Side-chain changes in a minibinder against a DUF433 protein

Our target is a DUF433 domain-containing protein from the Terrabacteria group, or possibly one domain of it. The site is largely helices and loops, with hydrophobic patches among charged side chains. Every structure here is computed, and so is every verdict on whether binding gains, loses or holds; nothing is measured.

The target: MPRSVPVSVRLKAETYRLARELARRTSRPLSAIVSELAEEAFRMRRHPGIAFAGPPGDRRARVEGTGLDVWEVIAVYRACREDIDRTRRVLEHVTPRQIEAALRYCRAYPEEIDALVAENERSREEWERLYPHLAPLSG

Our starting binder, 68 residues long: MIFLALEGGRPRISDLNKMDVDEIVKVRDRFKEDAREVLKAKGLEELIPELEMNPISFSVKYPELLYQ

Predicted starting complex, target first:
Amino acid sequence: MPRSVPVSVRLKAETYRLARELARRTSRPLSAIVSELAEEAFRMRRHPGIAFAGPPGDRRARVEGTGLDVWEVIAVYRACREDIDRTRRVLEHVTPRQIEAALRYCRAYPEEIDALVAENERSREEWERLYPHLAPLSG
Amino acid sequence: MIFLALEGGRPRISDLNKMDVDEIVKVRDRFKEDAREVLKAKGLEELIPELEMNPISFSVKYPELLYQ
């Protein structure tokens, strides 16, 4: 199957207006906005407990009810040696079911989640370069 | 990115792997206290509930607030 397939759709007037406004505001094509929203909607249906947040073009999977992106839960989980009980000591308000939802999403979209974790490490290095006078790491 | 702006350093994910959970919890709690005082000093008390709920995520989301 090709990477993307063109489709024609009819949008209700209000839906079209909202999508067009978002496209204008973010300088993104209308088709990209609609495509992004459609993909998210199908992922939410397949992955109970997962929602999406962030601006168009930078949408991230989020664990519902936690305020945490999936990649953040995964990063802490890995730091806790892949132990749910240890993870919950660090993420105090997150249930085992919520951690499991993040893990299932990561299993389905590992490249997406790993890229966000890697981006986080690179951004930290940039911050240290920009602000070298900040306190050193403990240890 | 999981970094916490603490006196004595900022932990990295690789540094967290070297710490047991008790140490991670201590670093998190110290960060919450330090960050709360920064937010008060900047008149940003409305962000304190978010900091208290998700301190690690807070350090990633608002680094510029914490380093000035």

Each trial alters the best design so far, which we call the reference. The residues we change are the binder's, and the partners they touch are the target's.

Trial 1. We begin with Phe3 to Tyr and Arg10 to Met in the strands, and Arg28 to Tyr in the first helix. Phe3 has no steady partner, and Arg10 grazes Trp127 and Glu128. Arg28 hydrogen-bonds to the backbone of Arg89 and Val90, and packs against Glu92 in a salt bridge. The verdict: probably a much worse binder. No reliable pose emerges. Tyrosine cannot reproduce that charged network, a plausible cause.

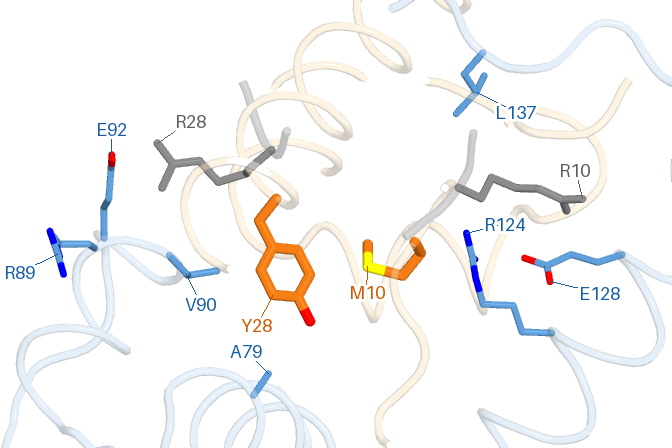
Arg28 to Tyr and Arg10 to Met near the target's Arg89, Glu92 and Glu128, with old side chains gray, new ones orange and target residues blue. These views use one predicted model apiece and draw its polar contacts as dashes; the text counts only contacts that most of the models share.

Trial 2. Next come Ile2 to Val in the first strand and Val60 to Asn in the third helix. Ile2 brushes Asn120, while Val60 rests on Trp71. Here's the takeaway: predicted binding improves, and this becomes the reference. Val2 has no steady contact and Asn60 only skims Asn120. Glu92 also loses its packing with the binder's Arg28 and its salt bridge with the binder's Lys32. These contacts don't explain the gain.

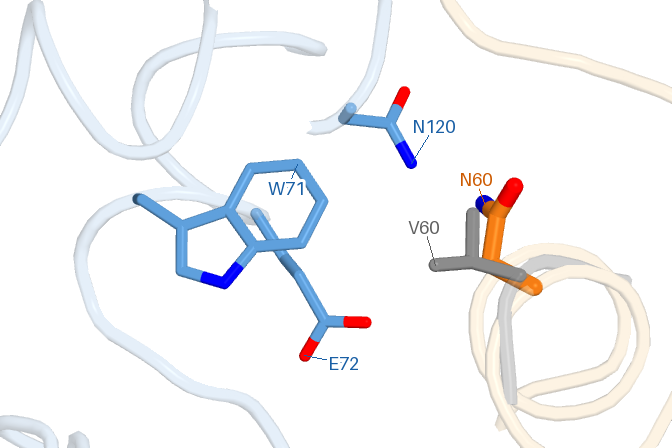
Val60 to Asn, with the target's Trp71, Glu72 and Asn120.

Trial 3. Now take Gly8 to His and Gly9 to Tyr, in the loop between the strands, where both glycines lightly touch Pro136 and Leu137. Applied to the reference, the pair is predicted to disfavor binding strongly. The complex cannot be placed with confidence. Glycine permits backbone angles that other residues resist, and this turn may need them.

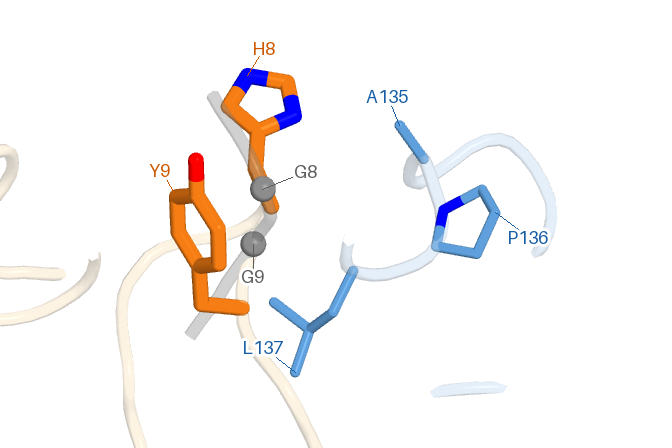
Gly8 to His and Gly9 to Tyr, beside the target's Ala135, Pro136 and Leu137.

Trial 4. We change Leu16 to Ile in a loop, Val27 to Phe in the first helix, and Met53 to Arg in the second. Leu16 grazes Ala79, Val27 grazes Leu137, and Met53 lies against His93. With these changes, predicted affinity rises sharply, giving a new reference. Ile16 packs on Val76 and Ala79, Arg53 hydrogen-bonds to the Gly65 backbone and leans on Thr66, and Phe27 has no steady partner. The pose shifts, bringing the binder's Val2 onto Glu121 and Arg124, and moving its Arg12 away from the like-charged Arg124. Snugger packing, the new bond and less repulsion could all contribute.

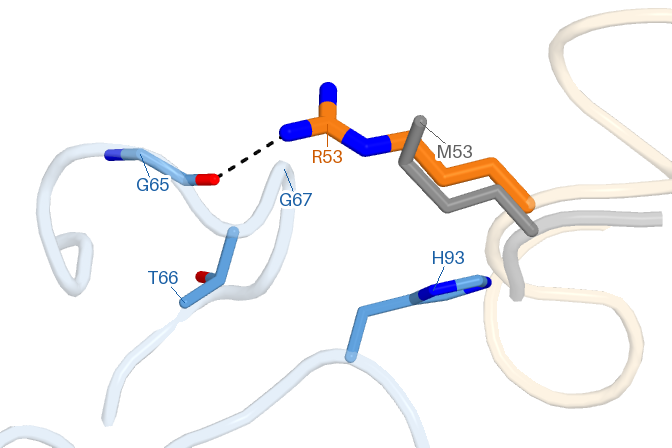
Met53 to Arg, with the target's Gly65, Thr66 and His93.

Trial 5. Here we have Glu7 to Gln in the first strand, with Val21 to Ile and Glu52 to Asp in the first and second helices. Neither glutamate has a steady partner, but Val21 nestles against Cys80, Arg86 and Arg89. Our reading: probably a far weaker binder, with no dependable pose. Perhaps the space around Val21 cannot take an extra carbon.

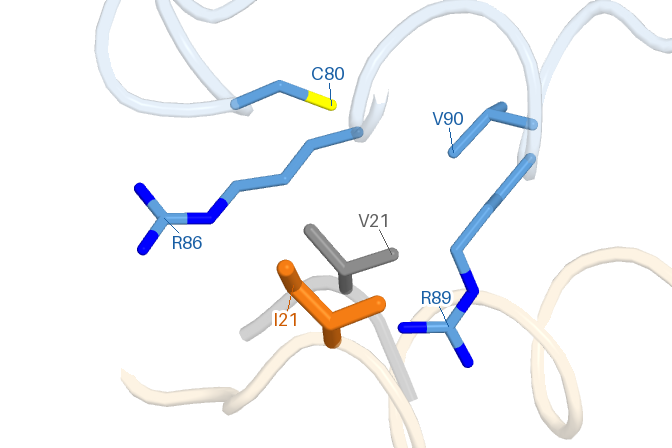
Val21 to Ile, overlaid on the earlier pose, with the target's Cys80, Arg86 and Arg89.

Trial 6. Consider Arg28 to His and Asn60 to Thr. Arg28 holds Glu92 and the backbone of Arg89 and Val90, and in this reference Asn60 hydrogen-bonds to Asn120. The takeaway is that predicted binding deteriorates badly. The model settles on no clear arrangement. Both replacements are shorter and may fall short of those partners, and histidine is mostly uncharged.

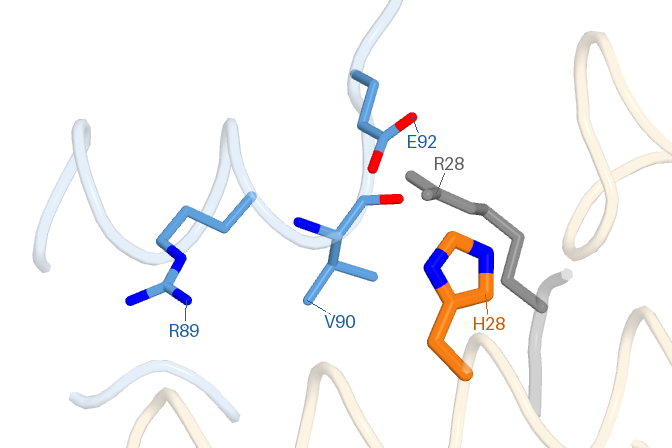
Arg28 to His, facing the target's Arg89, Val90 and Glu92.

Trial 7. We turn to Phe3 to Asn and, in the third helix, Lys61 to Met. Phe3 now skims Trp127, and Lys61 sits near the like-charged Arg62. Applied to the reference, these changes heavily disfavor binding in the prediction, leaving the pose uncertain. Removing a repulsion ought to help, so the contacts explain little. Phe3 may support the binder's own fold.

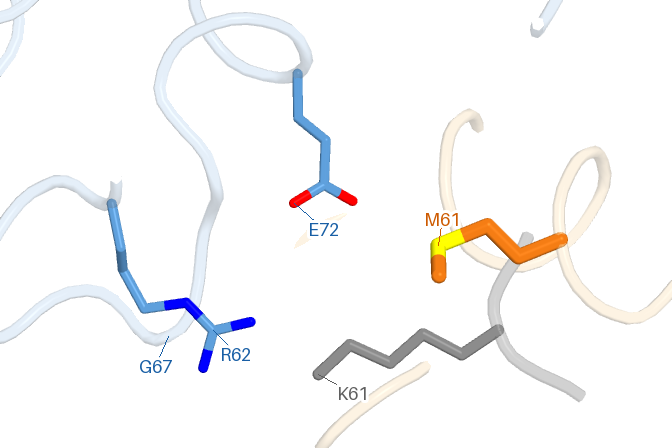
Lys61 to Met, near the target's Arg62 and Glu72.

Trial 8. The changes are Ile16 to Leu and, in the first helix, Asp22 to Glu. Ile16 covers Val76 and Ala79, and Asp22 forms a salt bridge with Arg89. With this pair, predicted affinity falls. Glu22 keeps the bridge, but Leu16 hardly reaches its partners. The pose shifts, returning the binder's Arg12 to Arg124 and breaking its Val2 backbone bond to Asn120. Isoleucine's branch near the backbone may fit this patch better, though the change isn't isolated.

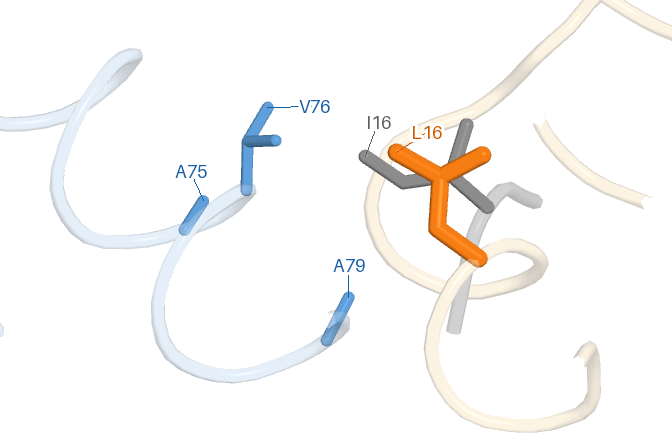
Ile16 to Leu, over the target's Ala75, Val76 and Ala79.

Trial 9. Now we pair Asn17 to Thr, in a loop, with Arg28 to Glu. Asn17 brushes Ala75, Ala79 and Glu121, while Arg28 makes its backbone bonds and salt bridge. The verdict: probably a much poorer binder, lacking a credible pose. Glutamate cannot donate those hydrogen bonds, and would likely repel Glu92.

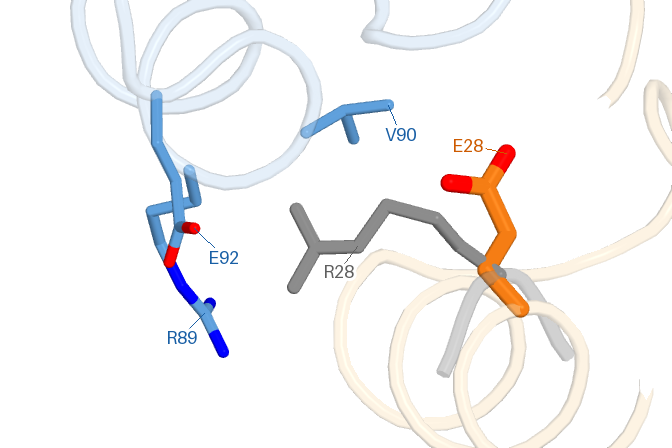
Arg28 to Glu, laid onto the earlier pose, with the target's Arg89, Val90 and Glu92.

Trial 10. We try Val2 to Ala with Glu7 to Gln, both in the first strand. Val2 packs against Glu121, Arg124 and Trp127, and its backbone bonds to Asn120; Glu7 has no steady contact. Here's the takeaway: computed binding deteriorates steeply, and the placement is unreliable. Alanine would fill less space, but Gln7 also appears in trial 5, so either could be responsible.

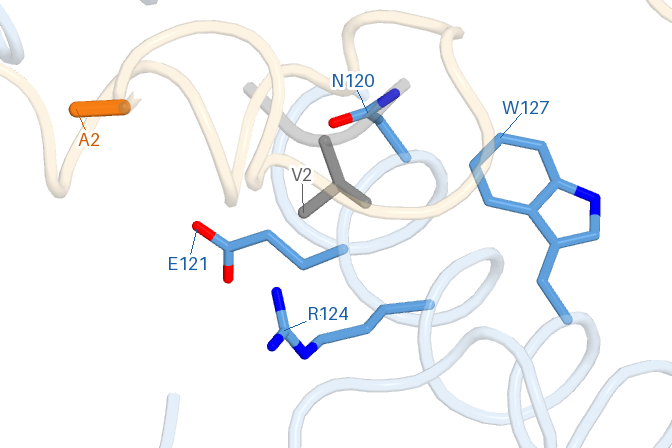
Val2 to Ala, superimposed on the earlier pose, with the target's Asn120, Glu121, Arg124 and Trp127.

Trial 11. This trial combines Val21 to Phe, Asp22 to Asn and Glu52 to Arg. Val21 sits against Cys80, Arg86 and Arg89, Asp22 pairs with Arg89, and Glu52 has no lasting partner. Applied to the reference, the set is expected to disfavor binding severely. No convincing complex appears. A ring may crowd the valine's niche, and neutral asparagine cannot form a salt bridge.

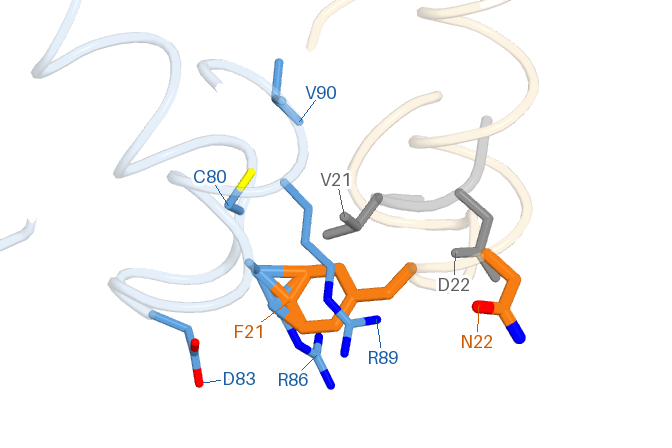
Val21 to Phe and Asp22 to Asn, with the target's Cys80, Arg86 and Arg89.

Trial 12. Next are Ile16 to Arg and Arg28 to Leu. Ile16 lies on Val76 and Ala79, and Arg28 engages Arg89, Val90 and Glu92. With both changes, predicted affinity drops a long way, and no trustworthy pose remains. We put a charge on a hydrophobic patch and a hydrocarbon among polar partners; either mismatch might suffice.

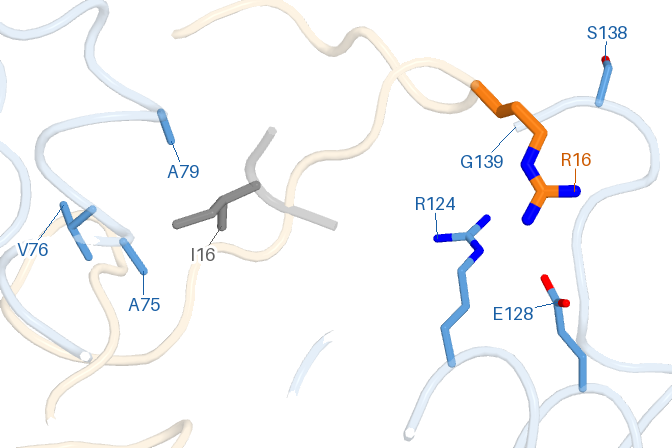
Ile16 to Arg, placed on the earlier pose, with the target's Ala75, Val76 and Ala79.

Trial 13. In the third helix, we change Ser57 to His and Asn60 to Ser. Ser57 hydrogen-bonds to Glu72, and Asn60 to Asn120. Our reading: probably a worse binder. His57 bonds to Arg62 and Glu72, and Ser60 switches to Glu72. But the pose shifts, and the binder's Met1 leaves Ala75 while its Val2 leaves Glu121 and Arg124. The new hydrogen bonds apparently don't repay the lost packing.

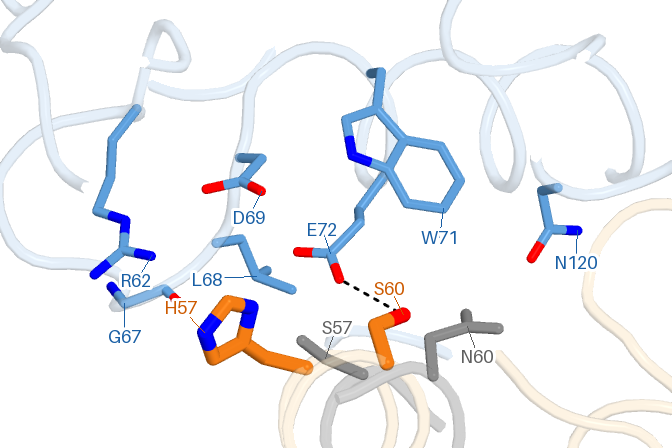
Ser57 to His and Asn60 to Ser, with the target's Arg62, Glu72 and Asn120.

Trial 14. Take Val2 to Ala, Arg28 to Lys and Arg53 to Lys. Val2 packs on Glu121, Arg124 and Trp127; Arg28 bonds to Glu92 and the Arg89 and Val90 backbone, and Arg53 to the Gly65 backbone. The takeaway: predicted binding deteriorates greatly, with the pose unresolved. Lysine keeps the charge but lacks arginine's broad fan of hydrogen-bond donors. That may matter, although Ala2 is also a suspect.

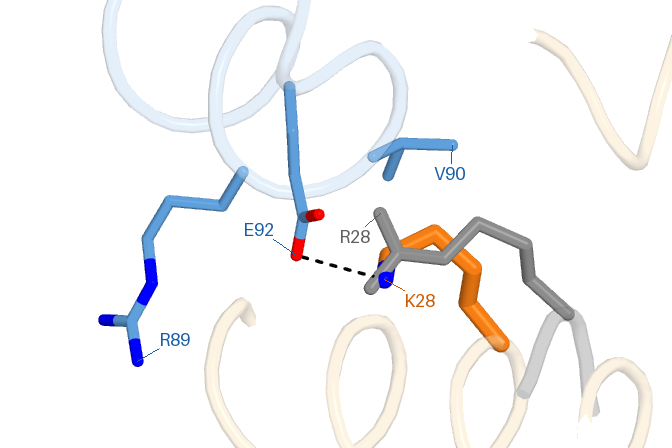
Arg28 to Lys, with the target's Arg89, Val90 and Glu92.

Trial 15. Here are Phe3 to Leu, Asn54 to Ile and Asn60 to Leu. Phe3 grazes Trp127, and Asn60 bonds to Asn120. Asn54, in the loop after the second helix, bonds to the Thr66 backbone and rests on Leu68. Applied to the reference, the trio is predicted to disfavor binding markedly. We get no assured pose, perhaps because hydrocarbon side chains cannot replace the asparagines' hydrogen bonds.

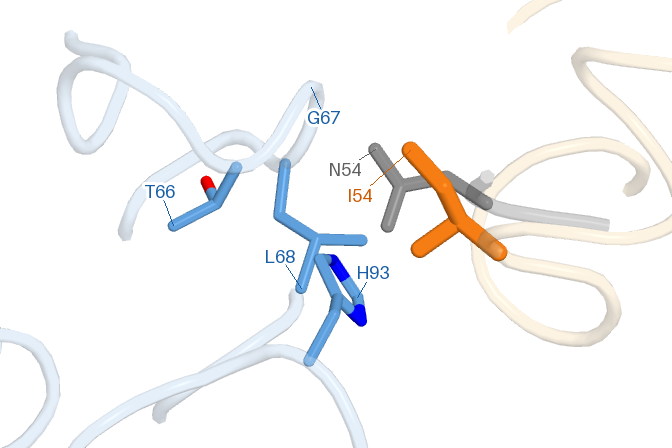
Asn54 to Ile, beside the target's Thr66, Leu68 and His93.

Trial 16. We combine Ile13 to Tyr, in the second strand, with Asn54 to Thr. Ile13 packs against Arg124, Trp127 and Glu128, while Asn54 holds Thr66 and Leu68. With these, modelled affinity falls a great deal. Tyr13 hydrogen-bonds to Glu128, packs along Leu134 to Pro136, and makes backbone bonds with Ala135 and Leu137. Yet it leaves Arg124 and Trp127, Thr54 lacks the Thr66 bond, and the binder's Asn60 releases Asn120. The contacts surrendered seem to matter more than those gained.

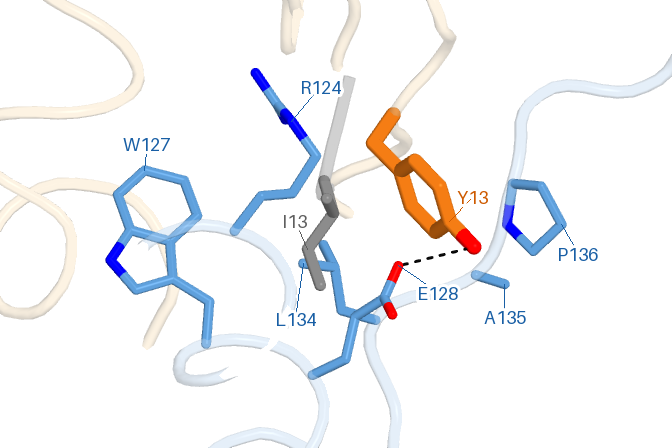
Ile13 to Tyr, with the target's Trp127, Glu128, Leu134 and Pro136.

Trial 17. Now come Ser14 to Val in the second strand and Tyr62 to Asn in a loop. Neither touches the target steadily. The verdict: probably a better binder, and it becomes the reference. The new residues have no steady partners either, though the binder's Val2 gains packing on Asn120. Valine favors strands and might steady this one, but the contacts leave the cause open.

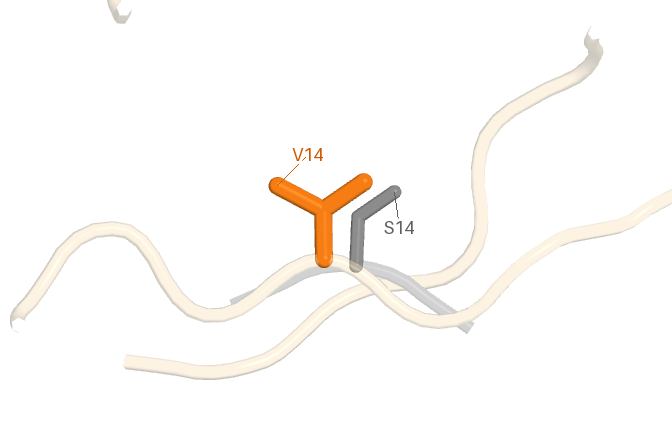
Ser14 to Val, with no target residue close enough to draw.

Trial 18. We change Lys18 to Arg in a loop and Ile24 to Ser in the first helix. Lys18 lies near the like-charged Arg124, and Ile24 packs on Val90. Here's the takeaway: predicted binding deteriorates sharply, without a well-defined pose. Arginine keeps the unfavorable charge, while small, polar serine probably gives up the hydrophobic contact.

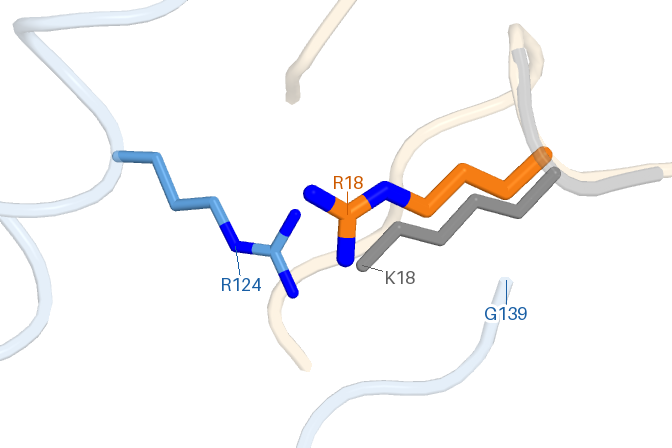
Lys18 to Arg, near the target's Arg124 and Gly139.

The best design overall comes from trial 17, with a confident modelled interface and far better predicted binding than the start. It carries Ile2 to Val, Ser14 to Val, Leu16 to Ile, Val27 to Phe, Met53 to Arg, Val60 to Asn and Tyr62 to Asn.

Its sequence: MVFLALEGGRPRIVDINKMDVDEIVKFRDRFKEDAREVLKAKGLEELIPELERNPISFSNKNPELLYQ

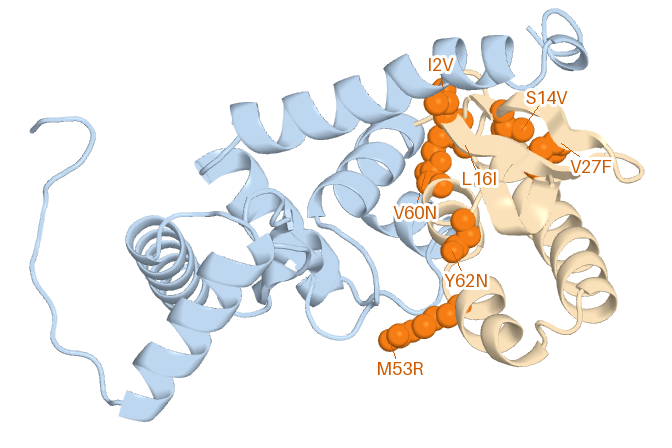
The whole final complex, target pale blue and binder pale orange, with side chains that differ from the start as orange spheres.

So what does this target want? Changes always come in groups here, so each preference is an inference. The predictions favor fitted hydrophobic side chains on the binder: Val2 and Ile13 against the target's Trp127, Ile16 on Val76 and Ala79, Val21 by Cys80, and Ile24 on Val90.

They also favor polar groups with the right reach. The binder's Arg28 meets the target's Glu92 and the backbone of Arg89 and Val90, and every variant replacing it fares far worse in the predictions. An acid at binder position 22 answers the target's Arg89. The binder's Arg53 and Asn54 donate hydrogen bonds to the backbone of Gly65 and Thr66, and its small Ser57 bonds to Glu72.

As for what to avoid, the predictions argue against bulk at binder positions 8, 9 and 21, charge at 16, shrinking 2 or 24, and adding hydrogen bonds at the expense of established packing.